# Design review: a nanobody against Acinetobacter 5-carboxymethyl-2-hydroxymuconate isomerase

The target was 5-carboxymethyl-2-hydroxymuconate isomerase from Acinetobacter.

Target sequence: MPHIHLEYSDQLQALEMKPLLSRINRTLVENGLFGNASDIKSRAICQQDYVIGLDESAQAYVHAKISILKGRSTALKQEISRTVLEVLQDYLPPQNELTLQLCVEILEMDPDIYSKAIIHP

Starting nanobody, numbered sequentially along the chain: EVKLVESGGGLVQPGGSLRLSCAASGFEFEVVVMGWYRQTPGKQRDLVADILVLGSTNYGDSVKGRFTISRDNTKNTVYLQMNSLKPEDTAVYYCARIKVRFGRRYVYWGQGTQVTVSS

In silico complex, binder last:
């Protein structure tokens, strides 16, 4: 069930996002924050149309949205978001003349209206 | 201040059982990996068992099937049930708080409790 969406500004389009997504998933599983690795679906979406603040300084962003089912404690949700933020900080080196904002949020889904199926080969 | 206080060690005959307890404080217990390591004189500390945040467990090969790790997040306590004890299980047992970052384990150790299995 966990869905991870990374949305980022196109100043970062030269960075390889698939290794970042793999590192996020691996780190979450290694710390036991999710039980089944195959359930984590992560994707990254480059954005070309954005404004940061008043558009007066050179800035970029990465925004990770982590959708999980309701029922986890606040402490556990905080640990998930901190863990992903640490991976982002480690993977994304300082950029010349560019302020980079890294943001991670937890979004909760109602288990009573979430549907999933697996189609086996 | 992080504190890990082990209890339940002692002297036991081969084939016997012991239950170790580790009371934890000074951190968010429910969001960390907890474990047990053991050390004999002159050797490195070896992983005995760990228990992940969601309750999955891992065991060292020599203890699998005989030892059971468990946790109680309401009491901030991790346990090691040791059955069918053998003389080679004699060691100092350490409670551990474990964080994994990029494949590396970062471990905070308790003071340890002696387990002696002797006929």
């Amino acid at each position: 069930m966990p869905h991870i969406h990374l949305e980022y500004s196109d100043q970062l389009q030269a960075l390889e996002m698939k290794p970042l997504l793999s590192r996020i998933n691996r780190t979450l599983v290694e710390n036991g924050l999710f039980g089944n690795a195959s359930d984590i679906k992560s994707r990254a979406i480059c954005q070309q149309d954005y404004v940061i603040g008043l558009d007066e300084s050179a800035q970029a962003y990465v925004h990770a949205k982590i959708s999980i089912l309701k029922g986890r404690s606040t402490a556990l949700k905080q640990e998930i978001s901190r863990t992903v933020l640490e991976v982002l900080q480690d993977y994304l080196p300082p950029q010349n003349e560019l302020t980079l904002q890294l943001c991670v949020e937890i979004l909760e889904m109602d288990p009573d209206i979430y549907s999933k199926a697996i189609i086996h080969p | 201040e992080v504190k890990l206080v082990e209890s339940g060690g002692g002297l036991v005959q081969p084939g016997g059982s012991l239950r170790l307890s580790c009371a934890a404080s000074g951190f968010e217990f429910e969001v960390v990996v907890m474990g047990w390591y053991r050390q004999t004189p002159g050797k490195q500390r070896d992983l005995v068992a760990d228990i992940l945040v969601l309750g999955s467990t891992n065991y060292g090969d020599s203890v699998k099937g005989r030892f059971t790790i468990s946790r109680d997040n309401t009491k901030n306590t991790v346990y090691l049930q040791m059955n069918s004890l053998k003389p080679e299980d004699t060691a100092v047992y350490y409670c551990a708080r474990i964080k994994v970052r990029f494949g590396r384990r970062y471990v905070y150790w308790g003071q340890g409790t002696q387990v002696t299995v002797s006929s």

All structures and binding outcomes described here were computed, not measured.

## p.Val100Tyr

The first mutant replaced Val100 in the binder's CDR3, whose contacts were unknown because the starting design could not be placed reliably on the target. The predicted effect on binding was neutral, and the change was set aside. Tyr100 lay against target Glu30 and Asn31, its backbone hydrogen-bonded to Asn31, without evident benefit.

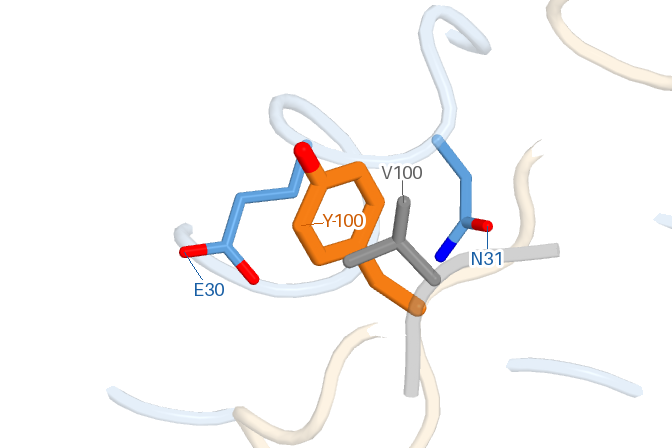
The p.Val100Tyr change beside target Glu30 and Asn31, with the old side chain gray, the new one orange and target residues blue. Throughout, dashed lines are the polar contacts of just the one model drawn; the description keeps to bonds found in a majority of the models.

## p.Lys99Arg

Binder Lys99, also in CDR3, likewise had no assignable contacts. Introducing arginine raised predicted affinity, making this the best design so far. Arg99 formed a salt bridge with target Glu86, which may have helped anchor the loop.

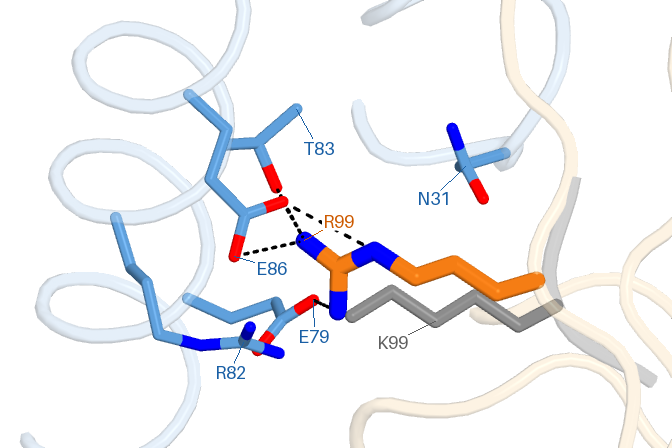
The p.Lys99Arg change among target Glu79, Arg82, Thr83 and Glu86.

## p.Arg101Leu

Binder Arg101 rested against target Glu86, forming a salt bridge and a hydrogen bond to its backbone. Leucine was modelled as affinity-enhancing and was carried forward. Leu101 contacted target Glu86, Val87 and Asp90, suggesting that this helix surface suited a nonpolar side chain. Binder Phe102 gained contacts with target Arg26 and Thr27, and binder Arg104 paired with Asp90, while binder Glu30 left target Ala75.

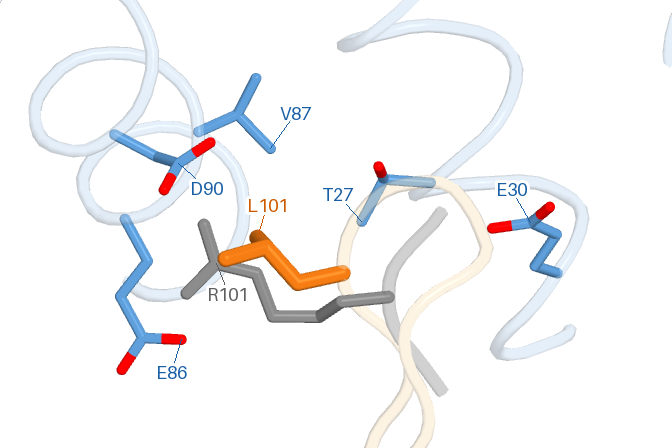
The p.Arg101Leu change with target Glu86, Val87 and Asp90.

## p.Leu52His

Leu52, in the binder's CDR2, packed against target Asn31 and Gly32. With histidine, the binder was predicted to grip far worse than the best design so far, so leucine stayed. No reliable binding arrangement emerged, perhaps because a polar ring fitted poorly at this helix end.

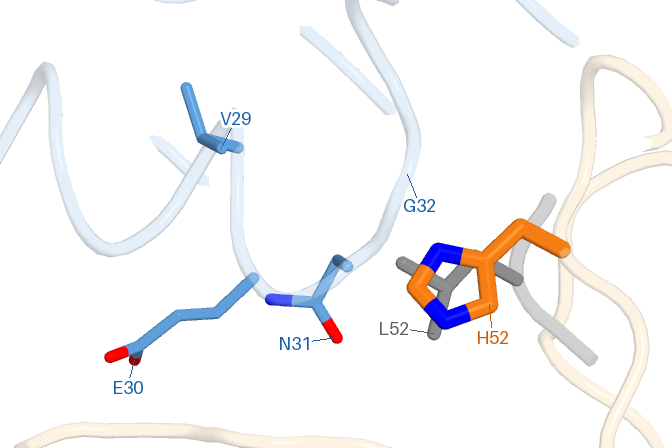
The p.Leu52His change near target Asn31 and Gly32.

## p.Leu52Tyr

Tyrosine was next substituted for the same leucine against target Asn31 and Gly32. The computed verdict was strongly detrimental, and the change was dropped. The binder's placement became uncertain, possibly because the ring was too bulky.

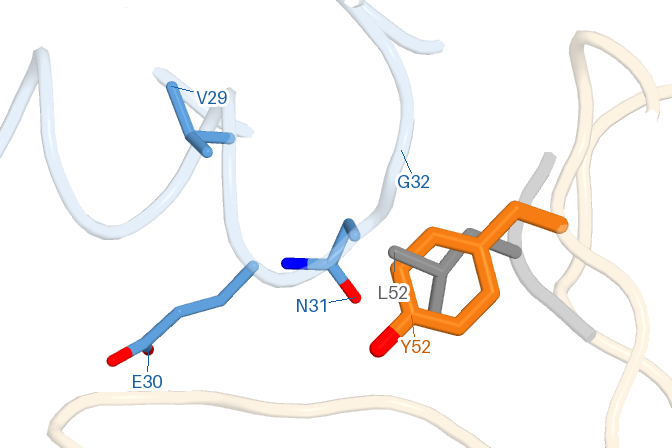
The p.Leu52Tyr change alongside target Val29 to Gly32.

## p.Val31Ile

Val31, in the binder's CDR1, touched target Ala75, Leu76 and Glu79. The predicted effect of isoleucine was detrimental, and valine was retained. Ile31 kept those partners, but binder Leu101 lost target Val87 and binder Phe102 lost its hydrogen bond to target Thr27. The extra bulk may have shifted the whole nanobody.

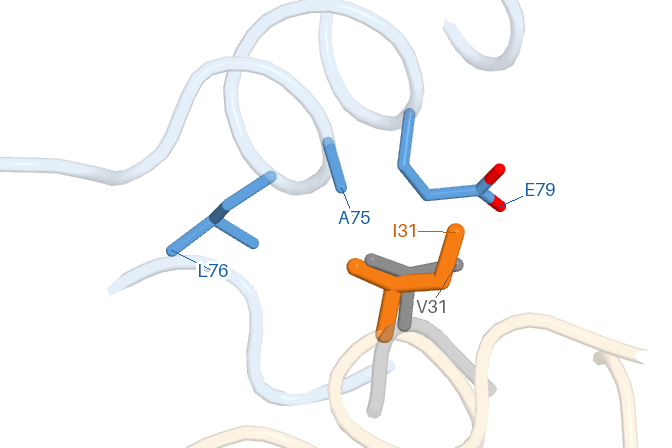
The p.Val31Ile change with target Ala75, Leu76 and Glu79.

## p.Leu52Ile

This mutant exchanged binder Leu52, on target Asn31 and Gly32, for its isomer. Introducing isoleucine sharply lowered predicted affinity, and it was rejected. The complex no longer modelled reliably, suggesting that shape mattered here beyond hydrophobicity: isoleucine branches closer to the backbone.

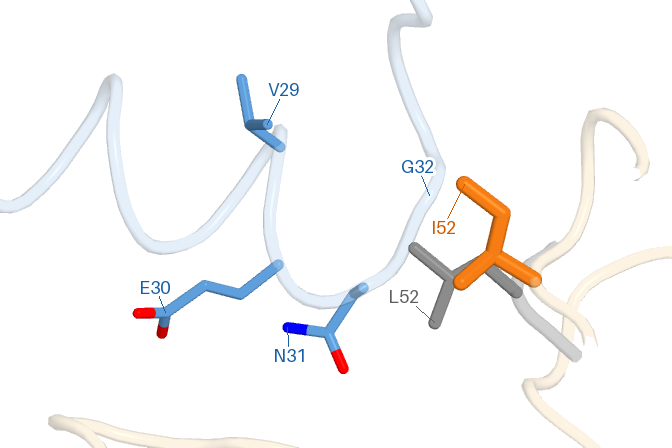
The p.Leu52Ile change near target Asn31 and Gly32.

## p.Val53Leu

Binder Val53 in CDR2 touched target Leu33 and shared a main-chain hydrogen bond with target Asn31. Leucine was modelled as strongly affinity-reducing and was not kept. No dependable pose remained; a longer side chain may have held the backbones apart.

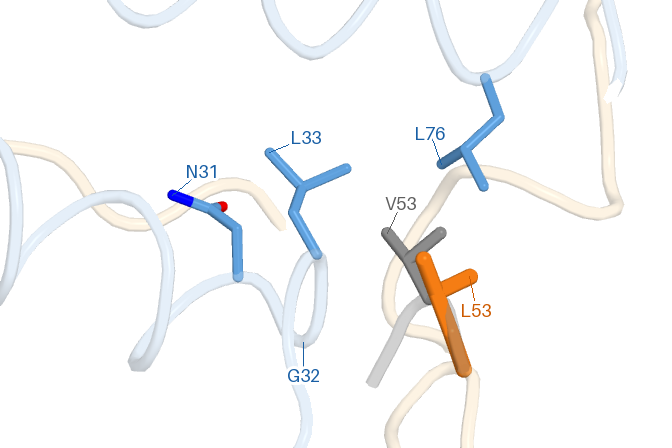
The p.Val53Leu change among target Asn31, Gly32, Leu33 and Leu76.

## p.Phe102Ala

Binder Phe102 in CDR3 lay against target Arg23 and Arg26, its backbone hydrogen-bonded to target Thr27 and Glu30. With alanine, the binder was predicted to grip better and became the best design so far. Ala102 retained the Arg23 contact and the Thr27 bond, so the ring was apparently dispensable. The contacts did not explain the gain: binder Arg104 also approached the like-charged Arg23, and binder Glu30 lost a hydrogen bond to target Ser73.

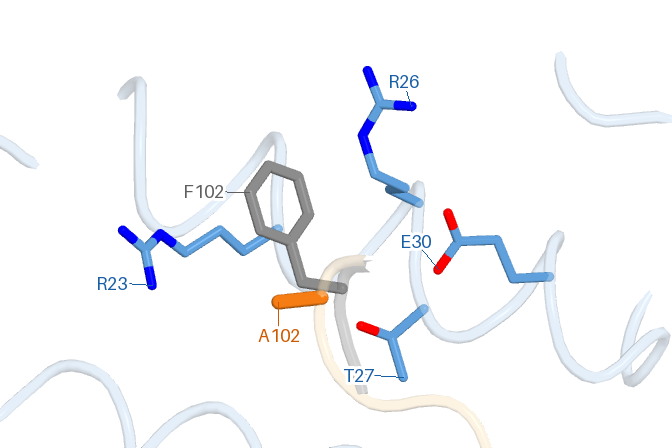
The p.Phe102Ala change with target Arg23, Arg26, Thr27 and Glu30.

## p.Leu52Ser

Serine replaced binder Leu52 at its contact with target Asn31 and Gly32. The computed verdict was strongly detrimental, so leucine remained. Ser52 only grazed Gly32, and binder Val53 and Leu54 lost their main-chain bonds to the target, which leucine had probably braced. A new hydrogen bond from binder Arg99 to target Thr83 did not compensate.

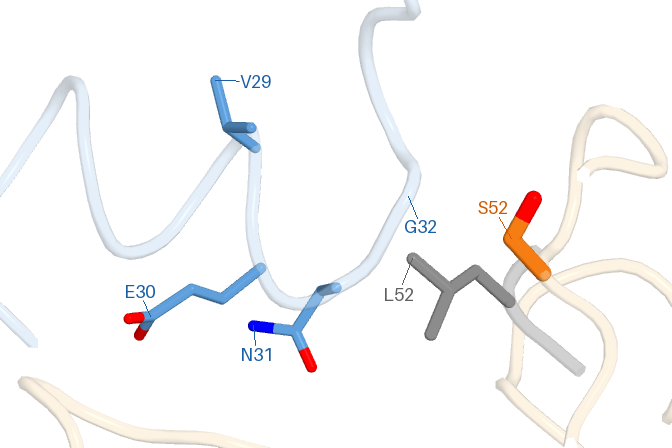
The p.Leu52Ser change alongside target Val29 to Gly32.

## p.Leu54Ser

Binder Leu54 in CDR2 covered target Leu33 and Phe34 and bonded backbone to backbone with Gly32. The predicted effect of serine was neutral, and it was not adopted. Ser54 preserved that bond and rested on Gly32, while binder Val53 gained packing against target Asn31. The backbone seemed to matter more here than the side chain.

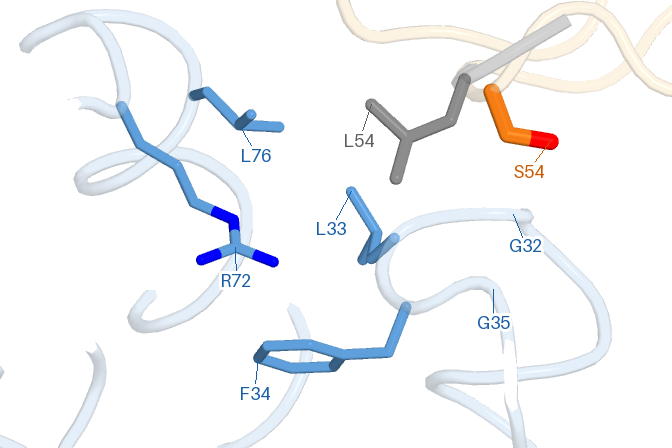
The p.Leu54Ser change near target Gly32, Leu33 and Phe34.

## p.Ser56Glu

Binder Ser56 in CDR2 had no persistent partner on the target. Introducing glutamate left predicted affinity about the same, and serine stayed. Glu56 found no partner either, probably lying outside the interface.

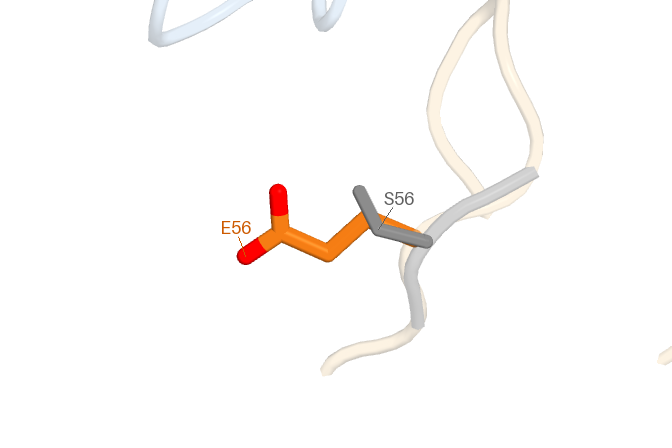
The p.Ser56Glu change, with no target residue near enough to draw.

## p.Val31Asn

Asparagine took the place of binder Val31 against target Ala75, Leu76 and Glu79. The mutant was modelled as strongly affinity-reducing and was discarded. Asn31 of the binder hydrogen-bonded to the Ala75 backbone and touched Glu79, but lost Leu76. A polar bond was apparently a poor substitute for compact nonpolar packing.

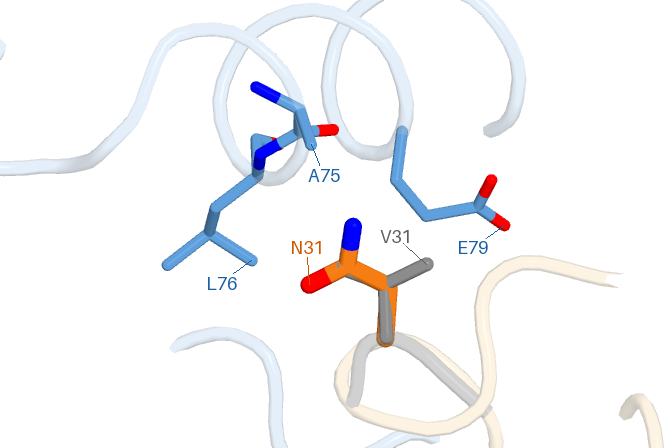
The p.Val31Asn change with target Ala75, Leu76 and Glu79.

## p.Val31Lys

Binder Val31, on that same target patch, was then changed to lysine. The binder was expected to grip far worse, and valine was kept. Lys31 touched target Ala75 and Glu79 and hydrogen-bonded to Gln78, but lost Leu76, while binder Leu54 traded packing on target Phe34 for Gly32. Despite the nearby glutamate, the site seemed unsuited to a long, charged residue.

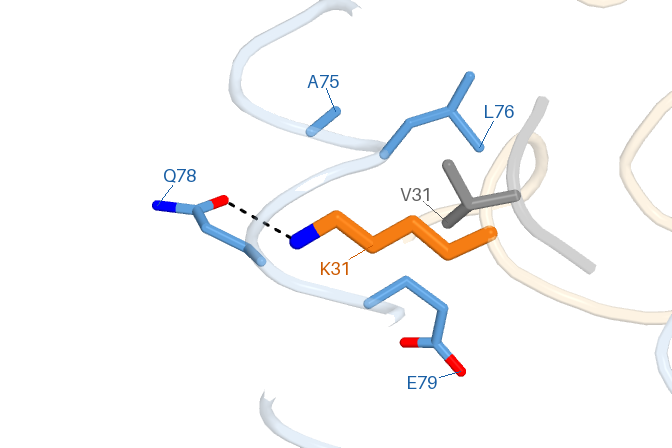
The p.Val31Lys change among target Ala75, Leu76, Gln78 and Glu79.

## p.Val100Tyr

In the best design so far, binder Val100 touched target Glu30, with a backbone hydrogen bond to target Asn31. The computed verdict on tyrosine was beneficial, and it was carried forward. Tyr100 kept those interactions and added packing against Asn31. The same change had been neutral at the start, so the ring may have helped only once the neighboring changes had settled CDR3.

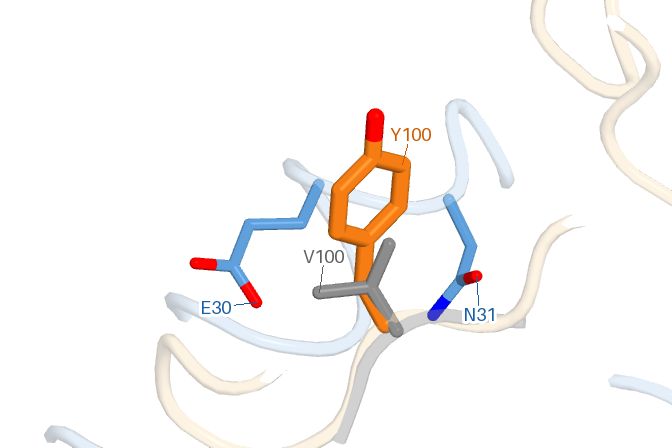
The p.Val100Tyr change beside target Glu30 and Asn31.

## p.Leu52Gly

Glycine removed the binder's Leu52 side chain from target Asn31 and Gly32. The predicted effect was strongly detrimental, and the change was dropped. Gly52 made no lasting contact, and binder Val53 lost its main-chain bond to Asn31 while gaining contact with Gly32. This again suggested that leucine supported the backbone pairing.

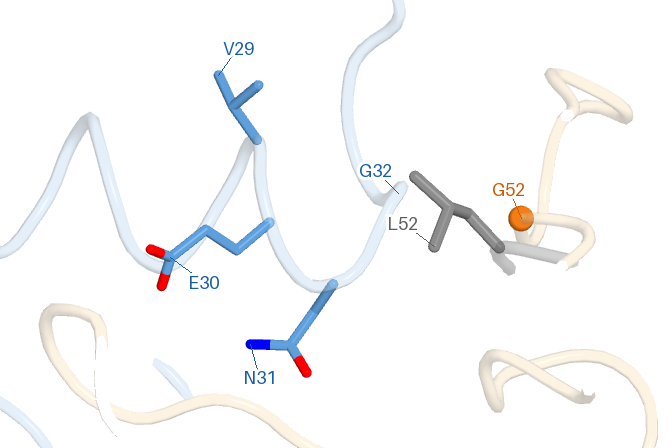
The p.Leu52Gly change alongside target Val29 to Gly32.

## p.Val53Gln

Binder Val53 sat against target Leu33, its backbone paired with that of target Asn31. Introducing glutamine greatly lowered predicted affinity, so valine stayed. Gln53 hydrogen-bonded to the Asn31 backbone and touched Gly32, but the main-chain pairing of binder residues 53 and 54 disappeared, along with their Leu33 packing. As with leucine, the longer side chain probably did not fit.

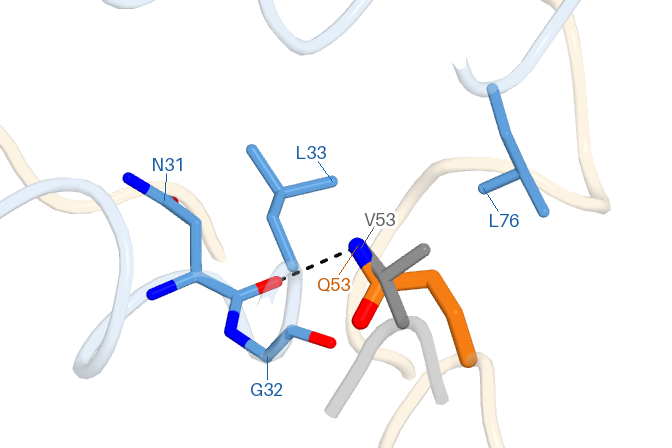
The p.Val53Gln change among target Asn31, Gly32, Leu33 and Leu76.

## p.Val33Ser

Binder Val33 in CDR1 leaned on target Asn31. Serine was modelled as affinity-reducing and was not retained. Ser33 hydrogen-bonded to the Asn31 backbone, while binder Leu52 lost contact with that residue and CDR2 lost its main-chain pairing. Serine may have competed with binder Val53 for the same backbone partner.

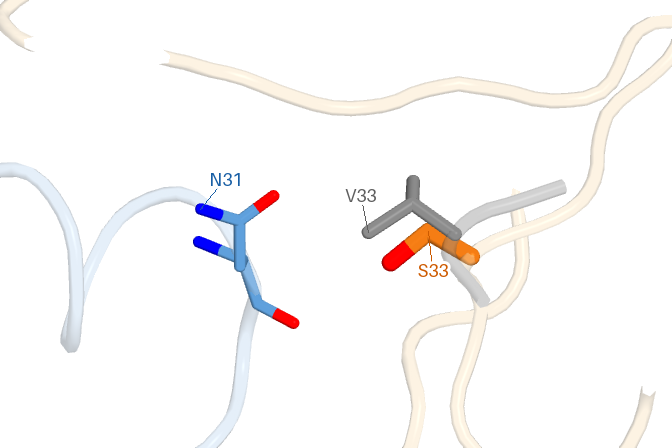
The p.Val33Ser change next to target Asn31.

## p.Leu101Arg

This mutant restored arginine in place of binder Leu101, which touched target Glu86, Val87 and Asp90. The binder was predicted to grip far worse, and leucine remained. Arg101 kept the Glu86 contact and formed a salt bridge with Asp90, but lost Val87. Nonpolar packing again appeared more valuable here than a charge pair.

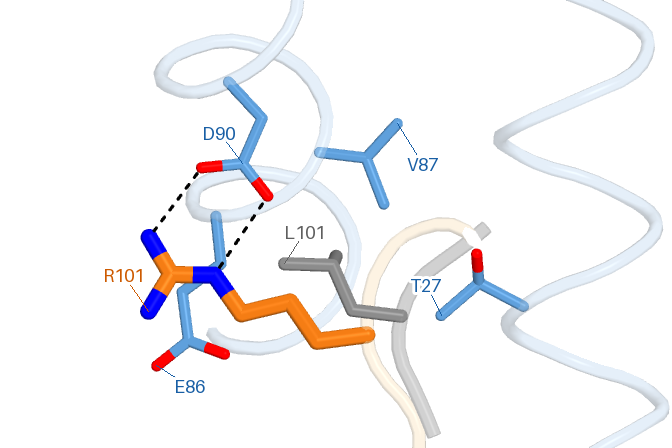
The p.Leu101Arg change with target Glu86, Val87 and Asp90.

## p.Lys99Arg+p.Val100Tyr+p.Arg101Leu+p.Phe102Ala

The best design overall combined these four CDR3 changes. It had a confidently modelled interface and was predicted to bind far better than the starting nanobody.

Final sequence: EVKLVESGGGLVQPGGSLRLSCAASGFEFEVVVMGWYRQTPGKQRDLVADILVLGSTNYGDSVKGRFTISRDNTKNTVYLQMNSLKPEDTAVYYCARIRYLAGRRYVYWGQGTQVTVSS

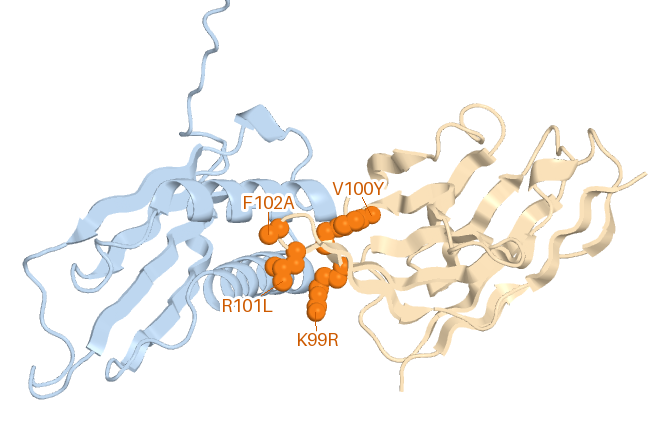
The final complex, with the target pale blue, the binder pale orange and the changed side chains as orange spheres.

## What the predictions favored

Against the target's helices, the predictions favored a CDR3 with arginine at 99 pairing with Glu86, tyrosine at 100 over Glu30 and Asn31, nonpolar leucine at 101 reaching Val87, and small alanine at 102 beside Arg23. Binder Gly103 bonded through its backbone to target Glu30, and binder Arg104 paired with Asp90, though neither was varied. Binder Arg99 and Arg104 remained near the like charges of target Arg82 and Arg23, respectively, at unknown cost.

Around target Asn31 to Phe34, the models favored preserving the main-chain pairing of binder residues 53 and 54, with leucine at binder position 52 and valine at 33 and 53. Position 54 tolerated serine, and 56 tolerated glutamate. Against target Ala75 and Glu79, binder position 31 did best with compact, nonpolar valine.

The predictions argued against replacing binder Leu52, enlarging Val31 or Val53, or trading nonpolar packing at 31, 33, 53 or 101 for a new hydrogen bond or salt bridge.